Substitutions in a minibinder against a META domain-containing protein

The target is a META domain-containing protein from a Flavobacteriales bacterium.

Target sequence: MKTTSIALLLLITLTANKCVNKAGPDLAAMKEKKWVVETLNGLRPELPDGAERPWLKLAGDQLQGFGGCNSLMGSYVLDGEKLSFSGIGSTKKYCEGIQPTENAVKEMLGKVDSFKLDGDQLRLLGSGKELAALRGE

Starting binder sequence: DLYNFIKGFKSFEAYLMLFEITAEDMSEEDREEAIEYLEEIKEYFDLKEENGKLTKKEEKEMLKVQVKVFKIFEKYQEFDYSNQ

Structure prediction before any mutation:
């Protein structure tokens, strides 16, 4: 009886650490942070030397971003592990060698339905597939 | 469509972000007109914050101004109305 209670107390303290992590606010860890795209569909984007890499930010209640050439704006809904983007707009610049990457970023945003966050790594998922991996700065 | 697109812009800060990314590219006339519409839109957001919601009449009037400012923005930005 006492030894079972002691082992149960040790298990409770271990699970309490997991419960604290479970209750952590993923929204607070994600918001107002610049998420730089490392991969799209498992591949590093091809960009000209010196080009700024695409990035996303959950700025207030809106998506702000950079597709590699143009500024991006849009809407997001974040609820638990669910994440979706909509209402995507962009500026109208043309940048040689960047348009395929920017189009891939926009296409990816339209497909996202969830995410996984692990420290400074954000993975955007859609239909059970990883669509993008991003690094927090 | 434009109506569903506008619904995604839920704060005045979102309208300021839209304006700021293209303000240098706007003609003086478009910039001044957009500012006037943004001031009206801010008044609706302030009213919504004070009252918790807008009346249906207020929502209709706000939407007219939102459409006007988005028509200016469309001259300088591309929007994807087919998303979602």
């Amino acid at each position: 009886m006492k030894t079972t209670s002691i082992a149960l107390l040790l298990l409770i303290t271990l699970t309490a650490n997991k419960c604290v992590n479970k209750a952590g606010p993923d929204l607070a860890a994600m918001k107002e942070k610049k998420w730089v795209v490392e991969t799209l569909n498992g591949l590093r984007p091809e960009l000209p030397d010196g080009a700024e890499r695409p990035w996303l930010k959950l700025a207030g209640d809106q998506l702000q971003g950079f597709g590699g050439c143009n500024s991006l704006m849009g809407s997001y809904v974040l609820d638990g592990e669910k994440l979706s983007f909509s209402g995507i707009g962009s500026t109208k610049k043309y940048c040689e060698g960047i348009q395929p990457t920017e189009n891939a970023v926009k296409e990816m945003l339209g497909k996202v339905d969830s995410f996984k966050l692990d420290g400074d790594q954000l993975r955007l998922l859609g239909s059970g597939k990883e669509l993008a991996a991003l690094r927090g700065e | 469509d434009l109506y569903n697109f506008i619904k995604g812009f839920k704060s005045f800060e979102a309208y300021l972000m839209l304006f700021e990314i293209t303000a240098e590219d706007m003609s003086e006339e478009d910039r001044e007109e957009a500012i006037e519409y943004l001031e009206e839109i801010k008044e609706y957001f302030d009213l919504k914050e004070e009252n918790g919601k807008l009346t249906k009449k207020e929502e209709k009037e706000m939407l007219k101004v939102q459409v006007k400012v988005f028509k200016i923005f469309e001259k300088y930005q591309e929007f994807d109305y087919s998303n979602q």

All structures and binding outcomes here come from computational prediction, not from measurement.

The first variant combined G8K, E74N and E78D. In the starting design, the initial reference, binder G8 in helix 1 made backbone hydrogen bonds to target Q62 and S75, E74 in helix 4 made one to target K92, and loop residue E78 paired its backbone with target S90 while resting against K92. Predicted affinity fell. N74 kept its bond and D78 added a salt bridge to K92, but K8 traded its hydrogen bonds for contact with target S86, possibly a poor exchange.

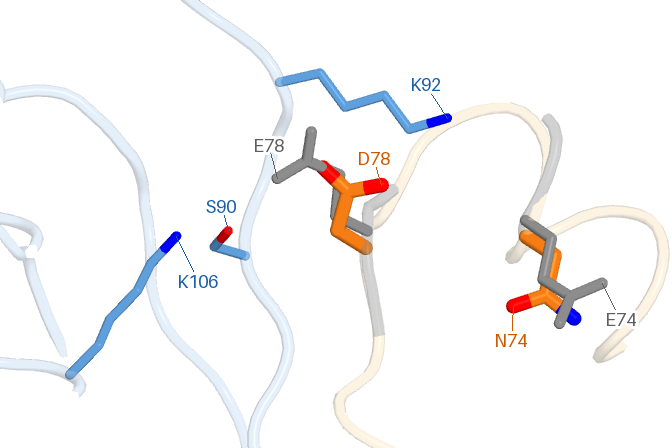
E78D and E74N near target S90 and K92, with old side chains gray, new ones orange and target residues blue. Only one of the repeated predictions is pictured each time, with dashes for its possible hydrogen bonds; a bond that most other predictions lack is treated as absent in the text.

Next came Y76A, E78D and D80Q. Binder Y76 grazed target T91 and K92, while D80, in the loop with E78, paired its backbone with target I88. The variant was predicted to bind worse and could not be placed reliably. Losing the tyrosine or aspartate may have unsettled this segment.

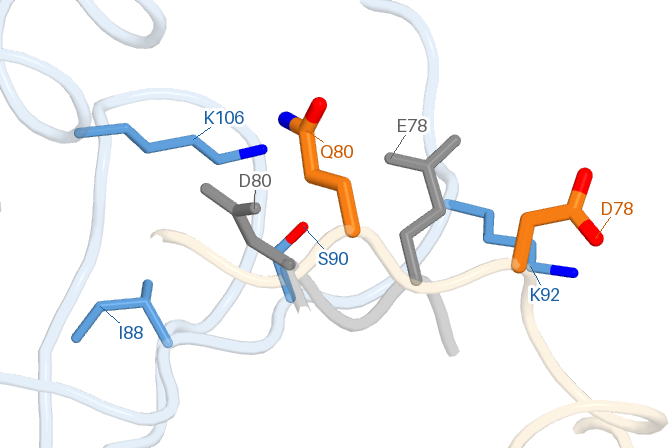
E78D and D80Q overlaid on the earlier pose, near target I88, S90 and K92.

E78D was then tested alone, shortening the acid beside target S90 and K92. Predicted affinity held steady. D78 kept both contacts and formed the salt bridge to K92, perhaps worth little because water competes for exposed charges. This points to the other substitutions in the earlier losses.

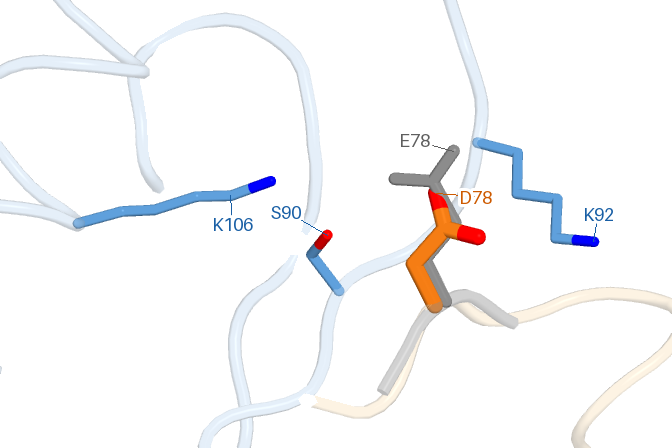
E78D beside target S90 and K92.

L63E put a charge in helix 4, where the leucine had no consistent target contact. The variant was predicted to bind worse, with an uncertain binding position. Interface contacts do not explain this.

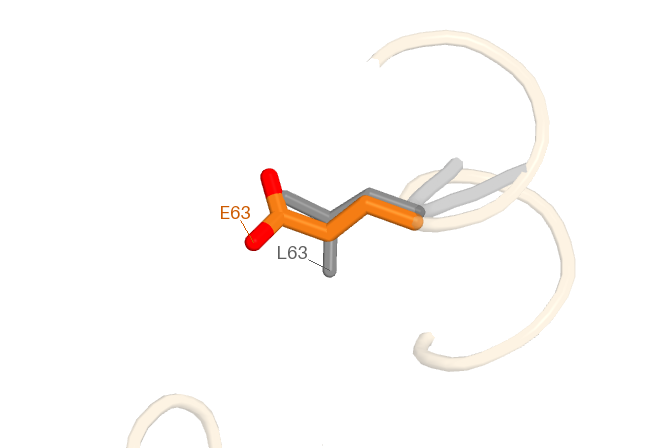
L63E overlaid on the earlier pose, with no target residue close enough to show.

Q77E acidified a loop glutamine that brushed target S90 and K92. Predicted affinity fell sharply, and no reliable complex emerged. Despite the nearby lysine, this spot may suit a charge poorly, since shielding a carboxylate from water is costly.

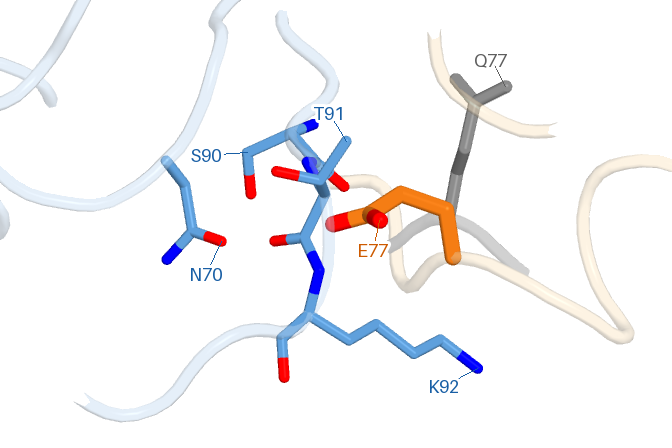
Q77E overlaid on the earlier pose, near target S90, T91 and K92.

Q77F replaced the same lightly touching glutamine with an aromatic ring. Predicted affinity rose greatly, and this variant became the reference. F77 lay against target M73, G89, S90 and T91, and binder F9 and M17 gained contacts with target M73 and Q62, respectively, although a few others were lost. The broad ring probably suits this surface because methionine packs well with aromatics and glycine leaves the backbone accessible.

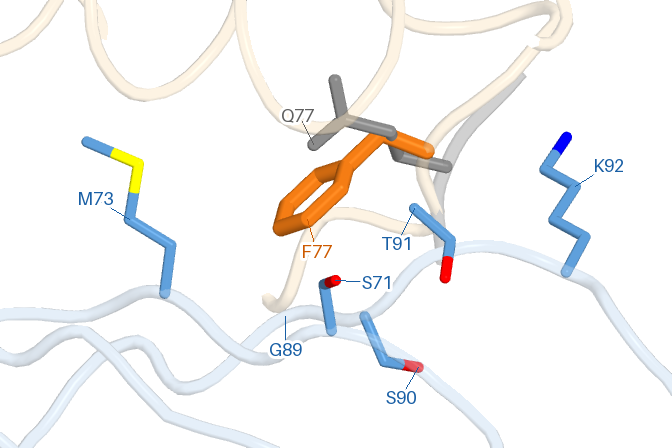
Q77F among target M73, G89, S90 and T91.

I21N, K75E and F77L followed together. Binder I21 in helix 2 had packed against target S71 and M73, K75 had skimmed target K92, and F77 had covered M73 and G89 through T91. The variant was predicted to bind much worse. E75 still skimmed K92, but N21 lost S71 and L77 lost G89 and S90. Reduced nonpolar coverage is a plausible cause.

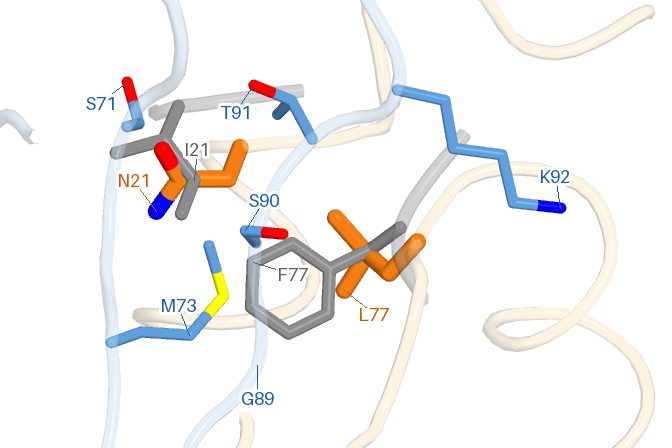
F77L and I21N near target S71, M73, G89 and S90.

F77L alone then exchanged the ring on that patch for a branched side chain. Predicted affinity fell steeply. The binder shifted, L77 reached only target M73 and T91, and binder F9 left M73. Added backbone hydrogen bonds apparently could not compensate in this setting, and F77L could by itself account for the preceding loss.

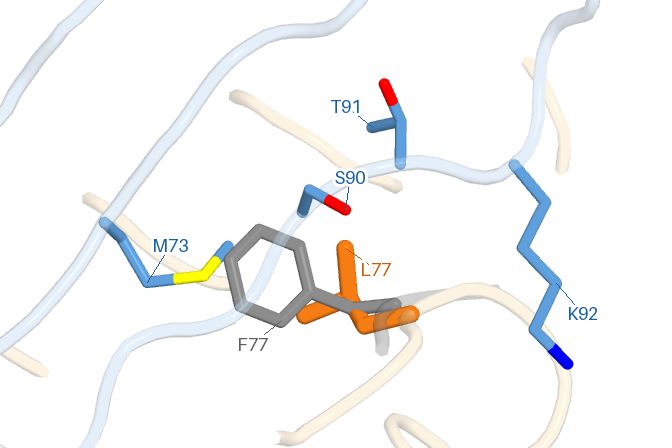
F77L near target M73, S90 and T91, with the old binder overlaid on the new pose.

G8K was tried singly, at a glycine that lacked stable target contact in this reference. Predicted affinity was essentially unchanged. K8 only brushed target Q62, S75 and S86, suggesting little to gain or lose here.

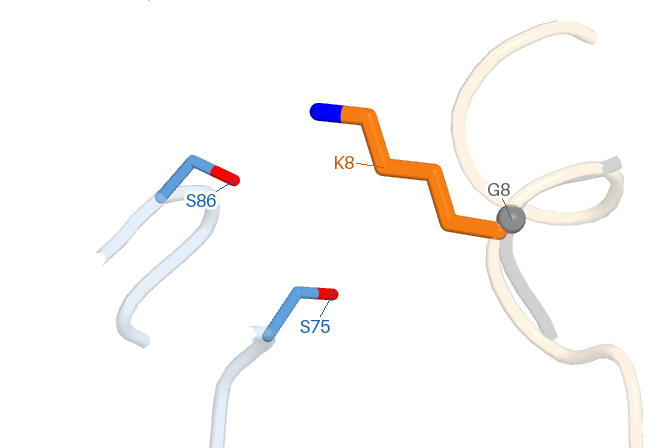
G8K near target S75 and S86, with the old binder overlaid on the new pose.

E24D shortened a helix 2 acid that made no lasting target contact. The variant was predicted to bind about as well as the reference. D24 likewise stayed clear of the target.

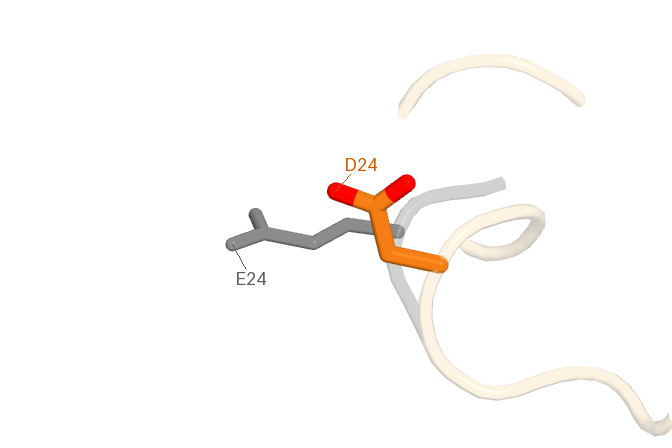
E24D, with no target residue close enough to show.

T22L enlarged a helix 2 residue that grazed target T91. Predicted affinity stayed level, although binder D80 regained backbone pairing with target I88. L22 still only grazed T91, so it probably buried little extra surface.

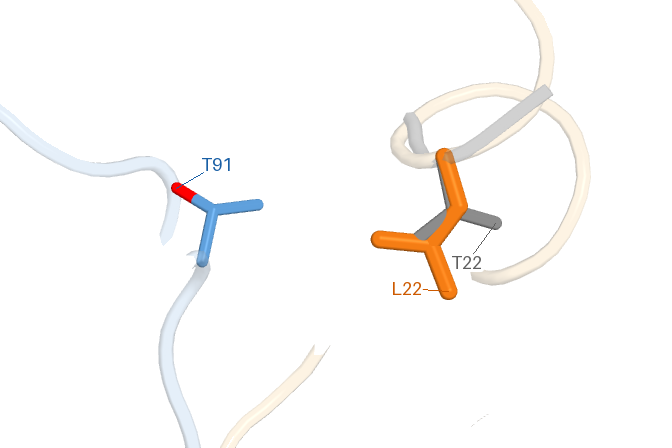
T22L beside target T91, with the old binder overlaid on the new pose.

Another variant joined S11T, E13L and E78Q. Binder S11, in a loop, lightly touched target D61, E13 in helix 2 had no regular partner, and E78 paired its backbone with target S90. Predicted affinity barely moved. T11 and L13 behaved like their predecessors, while Q78 kept the pairing and leaned on target K92. That backbone bond seems not to need an acidic side chain.

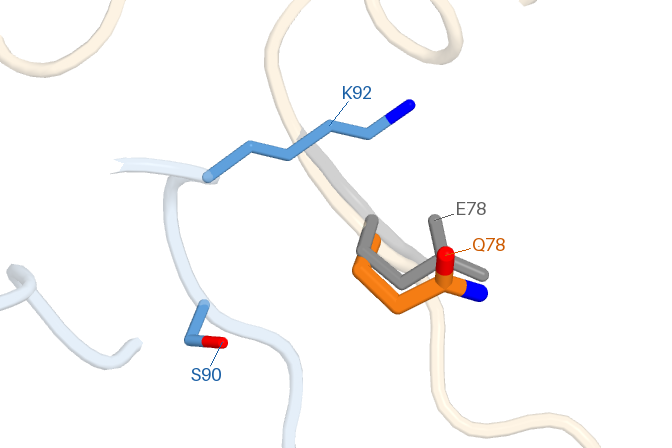
E78Q beside target S90 and K92.

F5M, L63E and E78D were then combined. Neither binder F5, in helix 1, nor L63 consistently touched the target in this reference, and E78 held target S90 through its backbone. Predicted affinity rose, and all three were carried into the new reference. M5 and E63 made no stable contacts, D78 added packing and a salt bridge with target K92, and binder K75 gained a backbone hydrogen bond to K92. A firmer hold on that lysine may have helped, but no substitution can take the credit: in the starting design, E78D alone had been neutral and L63E unfavorable.

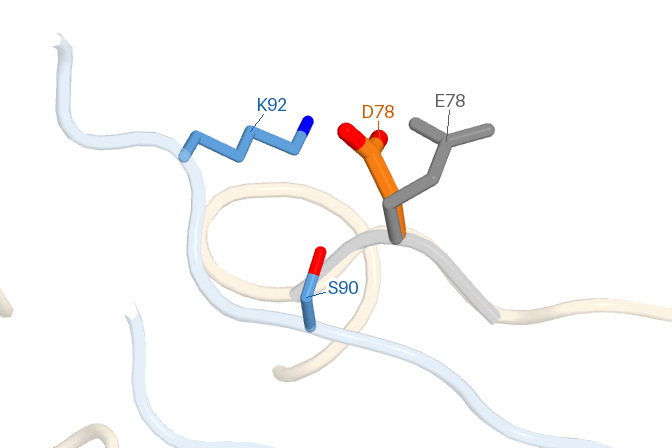
E78D beside target S90 and K92, with the old binder overlaid on the new pose.

F19S removed a helix 2 ring that had no persistent target contact. Predicted affinity remained similar. S19 made no contact either, so the ring was probably dispensable for the interface, though binder I21 picked up target M73.

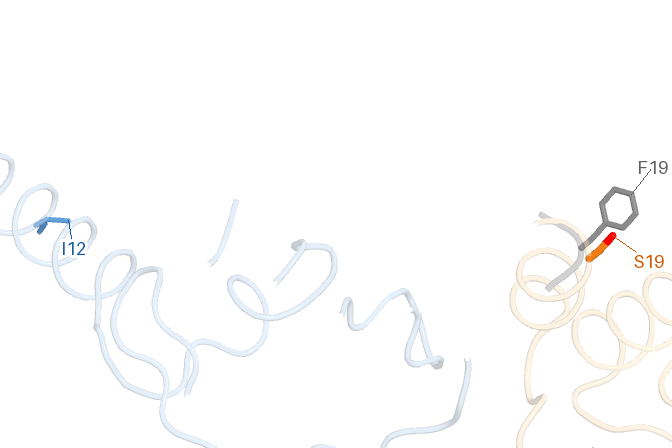
F19S near target I12.

E39M, F77L and Q84L came next. Binder E39 in helix 3 brushed target T4 and S5, F77 covered its usual patch, and terminal Q84 skimmed target S86. The variant was predicted to bind about equally well and was not retained. The binder shifted, M39 lost contact and L77 held only target S90 and T91. However, L84 packed against target S86, and binder M5 and F9 against target G87 and Q62, respectively. These gains may have offset the missing ring, suggesting that the cost of leucine depends on context.

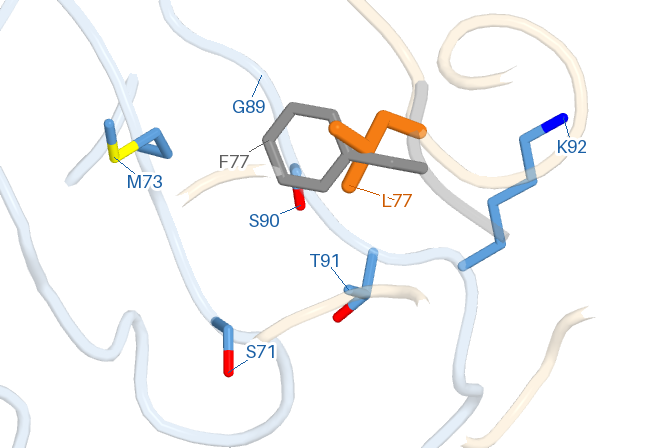
F77L near target M73, G89, S90 and T91.

E39H, F77H and D78K altered the residue brushing target T4 and S5, the ring on target M73, and the acid paired with target K92. Predicted affinity fell heavily, and the binder had no dependable placement. Histidine is smaller and more polar than phenylalanine, and K78 could repel K92, but these effects were not separated.

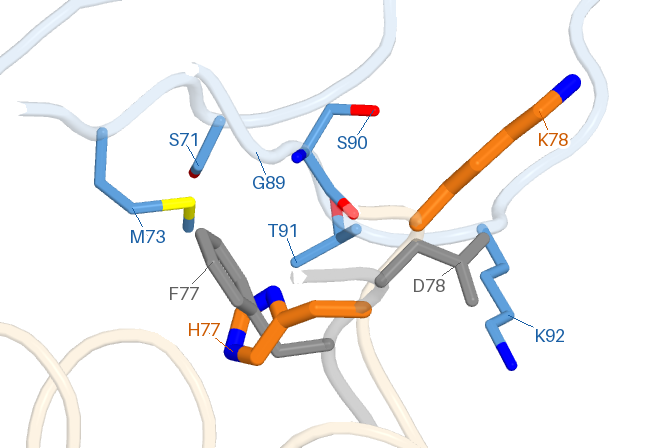
F77H and D78K near target M73, G89, S90 and K92.

F12N made a helix 2 position polar where the phenylalanine had no steady target partner. Predicted affinity showed no clear change. N12 also lacked one, consistent with a position outside the binding surface.

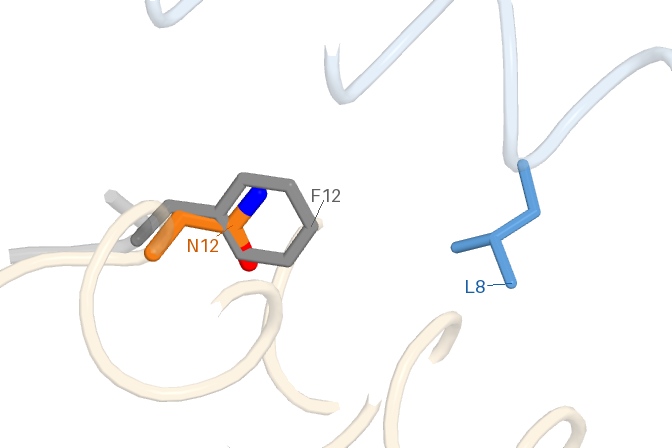
F12N near target L8.

F19K, E36Q and F77I were applied together. Binder F19 and E36, in helices 2 and 3, had no stable target contacts, while F77 spanned target M73 and G89 through T91. The variant was predicted to bind worse. K19 and Q36 stayed off the target, the binder shifted, and I77 kept only G89 and S90. Poorer coverage by isoleucine is the likeliest cause, despite new contacts elsewhere, though it was not tested alone.

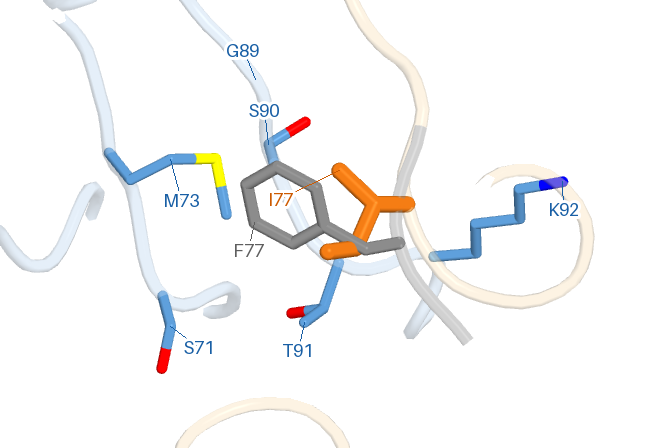
F77I near target M73, G89, S90 and T91.

The best design overall carried F5M, L63E, Q77F and E78D. It was predicted to bind far better than the starting design, with a confidently modelled interface.

Final binder sequence: DLYNMIKGFKSFEAYLMLFEITAEDMSEEDREEAIEYLEEIKEYFDLKEENGKLTKKEEKEMEKVQVKVFKIFEKYFDFDYSNQ

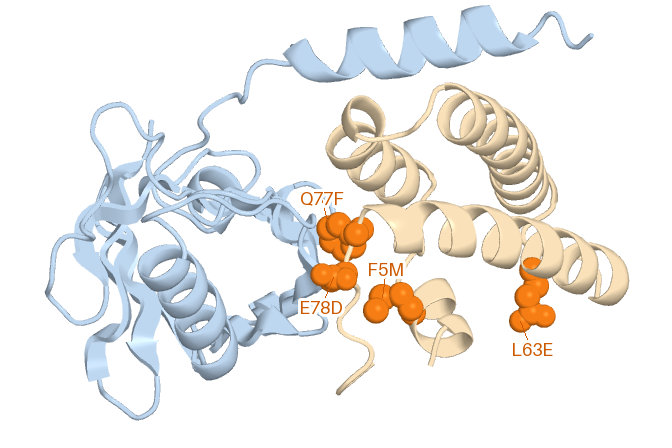
The final complex, with the target pale blue, the binder pale orange and side chains that differ from the start as orange spheres.

The predictions favor, above all, a broad nonpolar ring at binder position 77, with phenylalanine covering target M73 and G89 through T91. Nonpolar binder residues accompany it: F9, M17 and L18 on target M73, A14 and M17 on target Q62, and I21 on target S71. They also favor preserving the backbone bond from binder 78 to target S90 and the backbone hydrogen bonds from binder 74 and 75 to target K92. Aspartate at 78 adds a salt bridge, although its separate benefit is unproven and glutamate and glutamine also fitted.

The predictions argue against glutamate at 77, and against leucine there without other support. Isoleucine or histidine at 77, asparagine at 21 and lysine at 78 are suspect, though each appeared only alongside other substitutions. Binder positions 12, 19, 22 and 24 tolerated change but offered no predicted gain.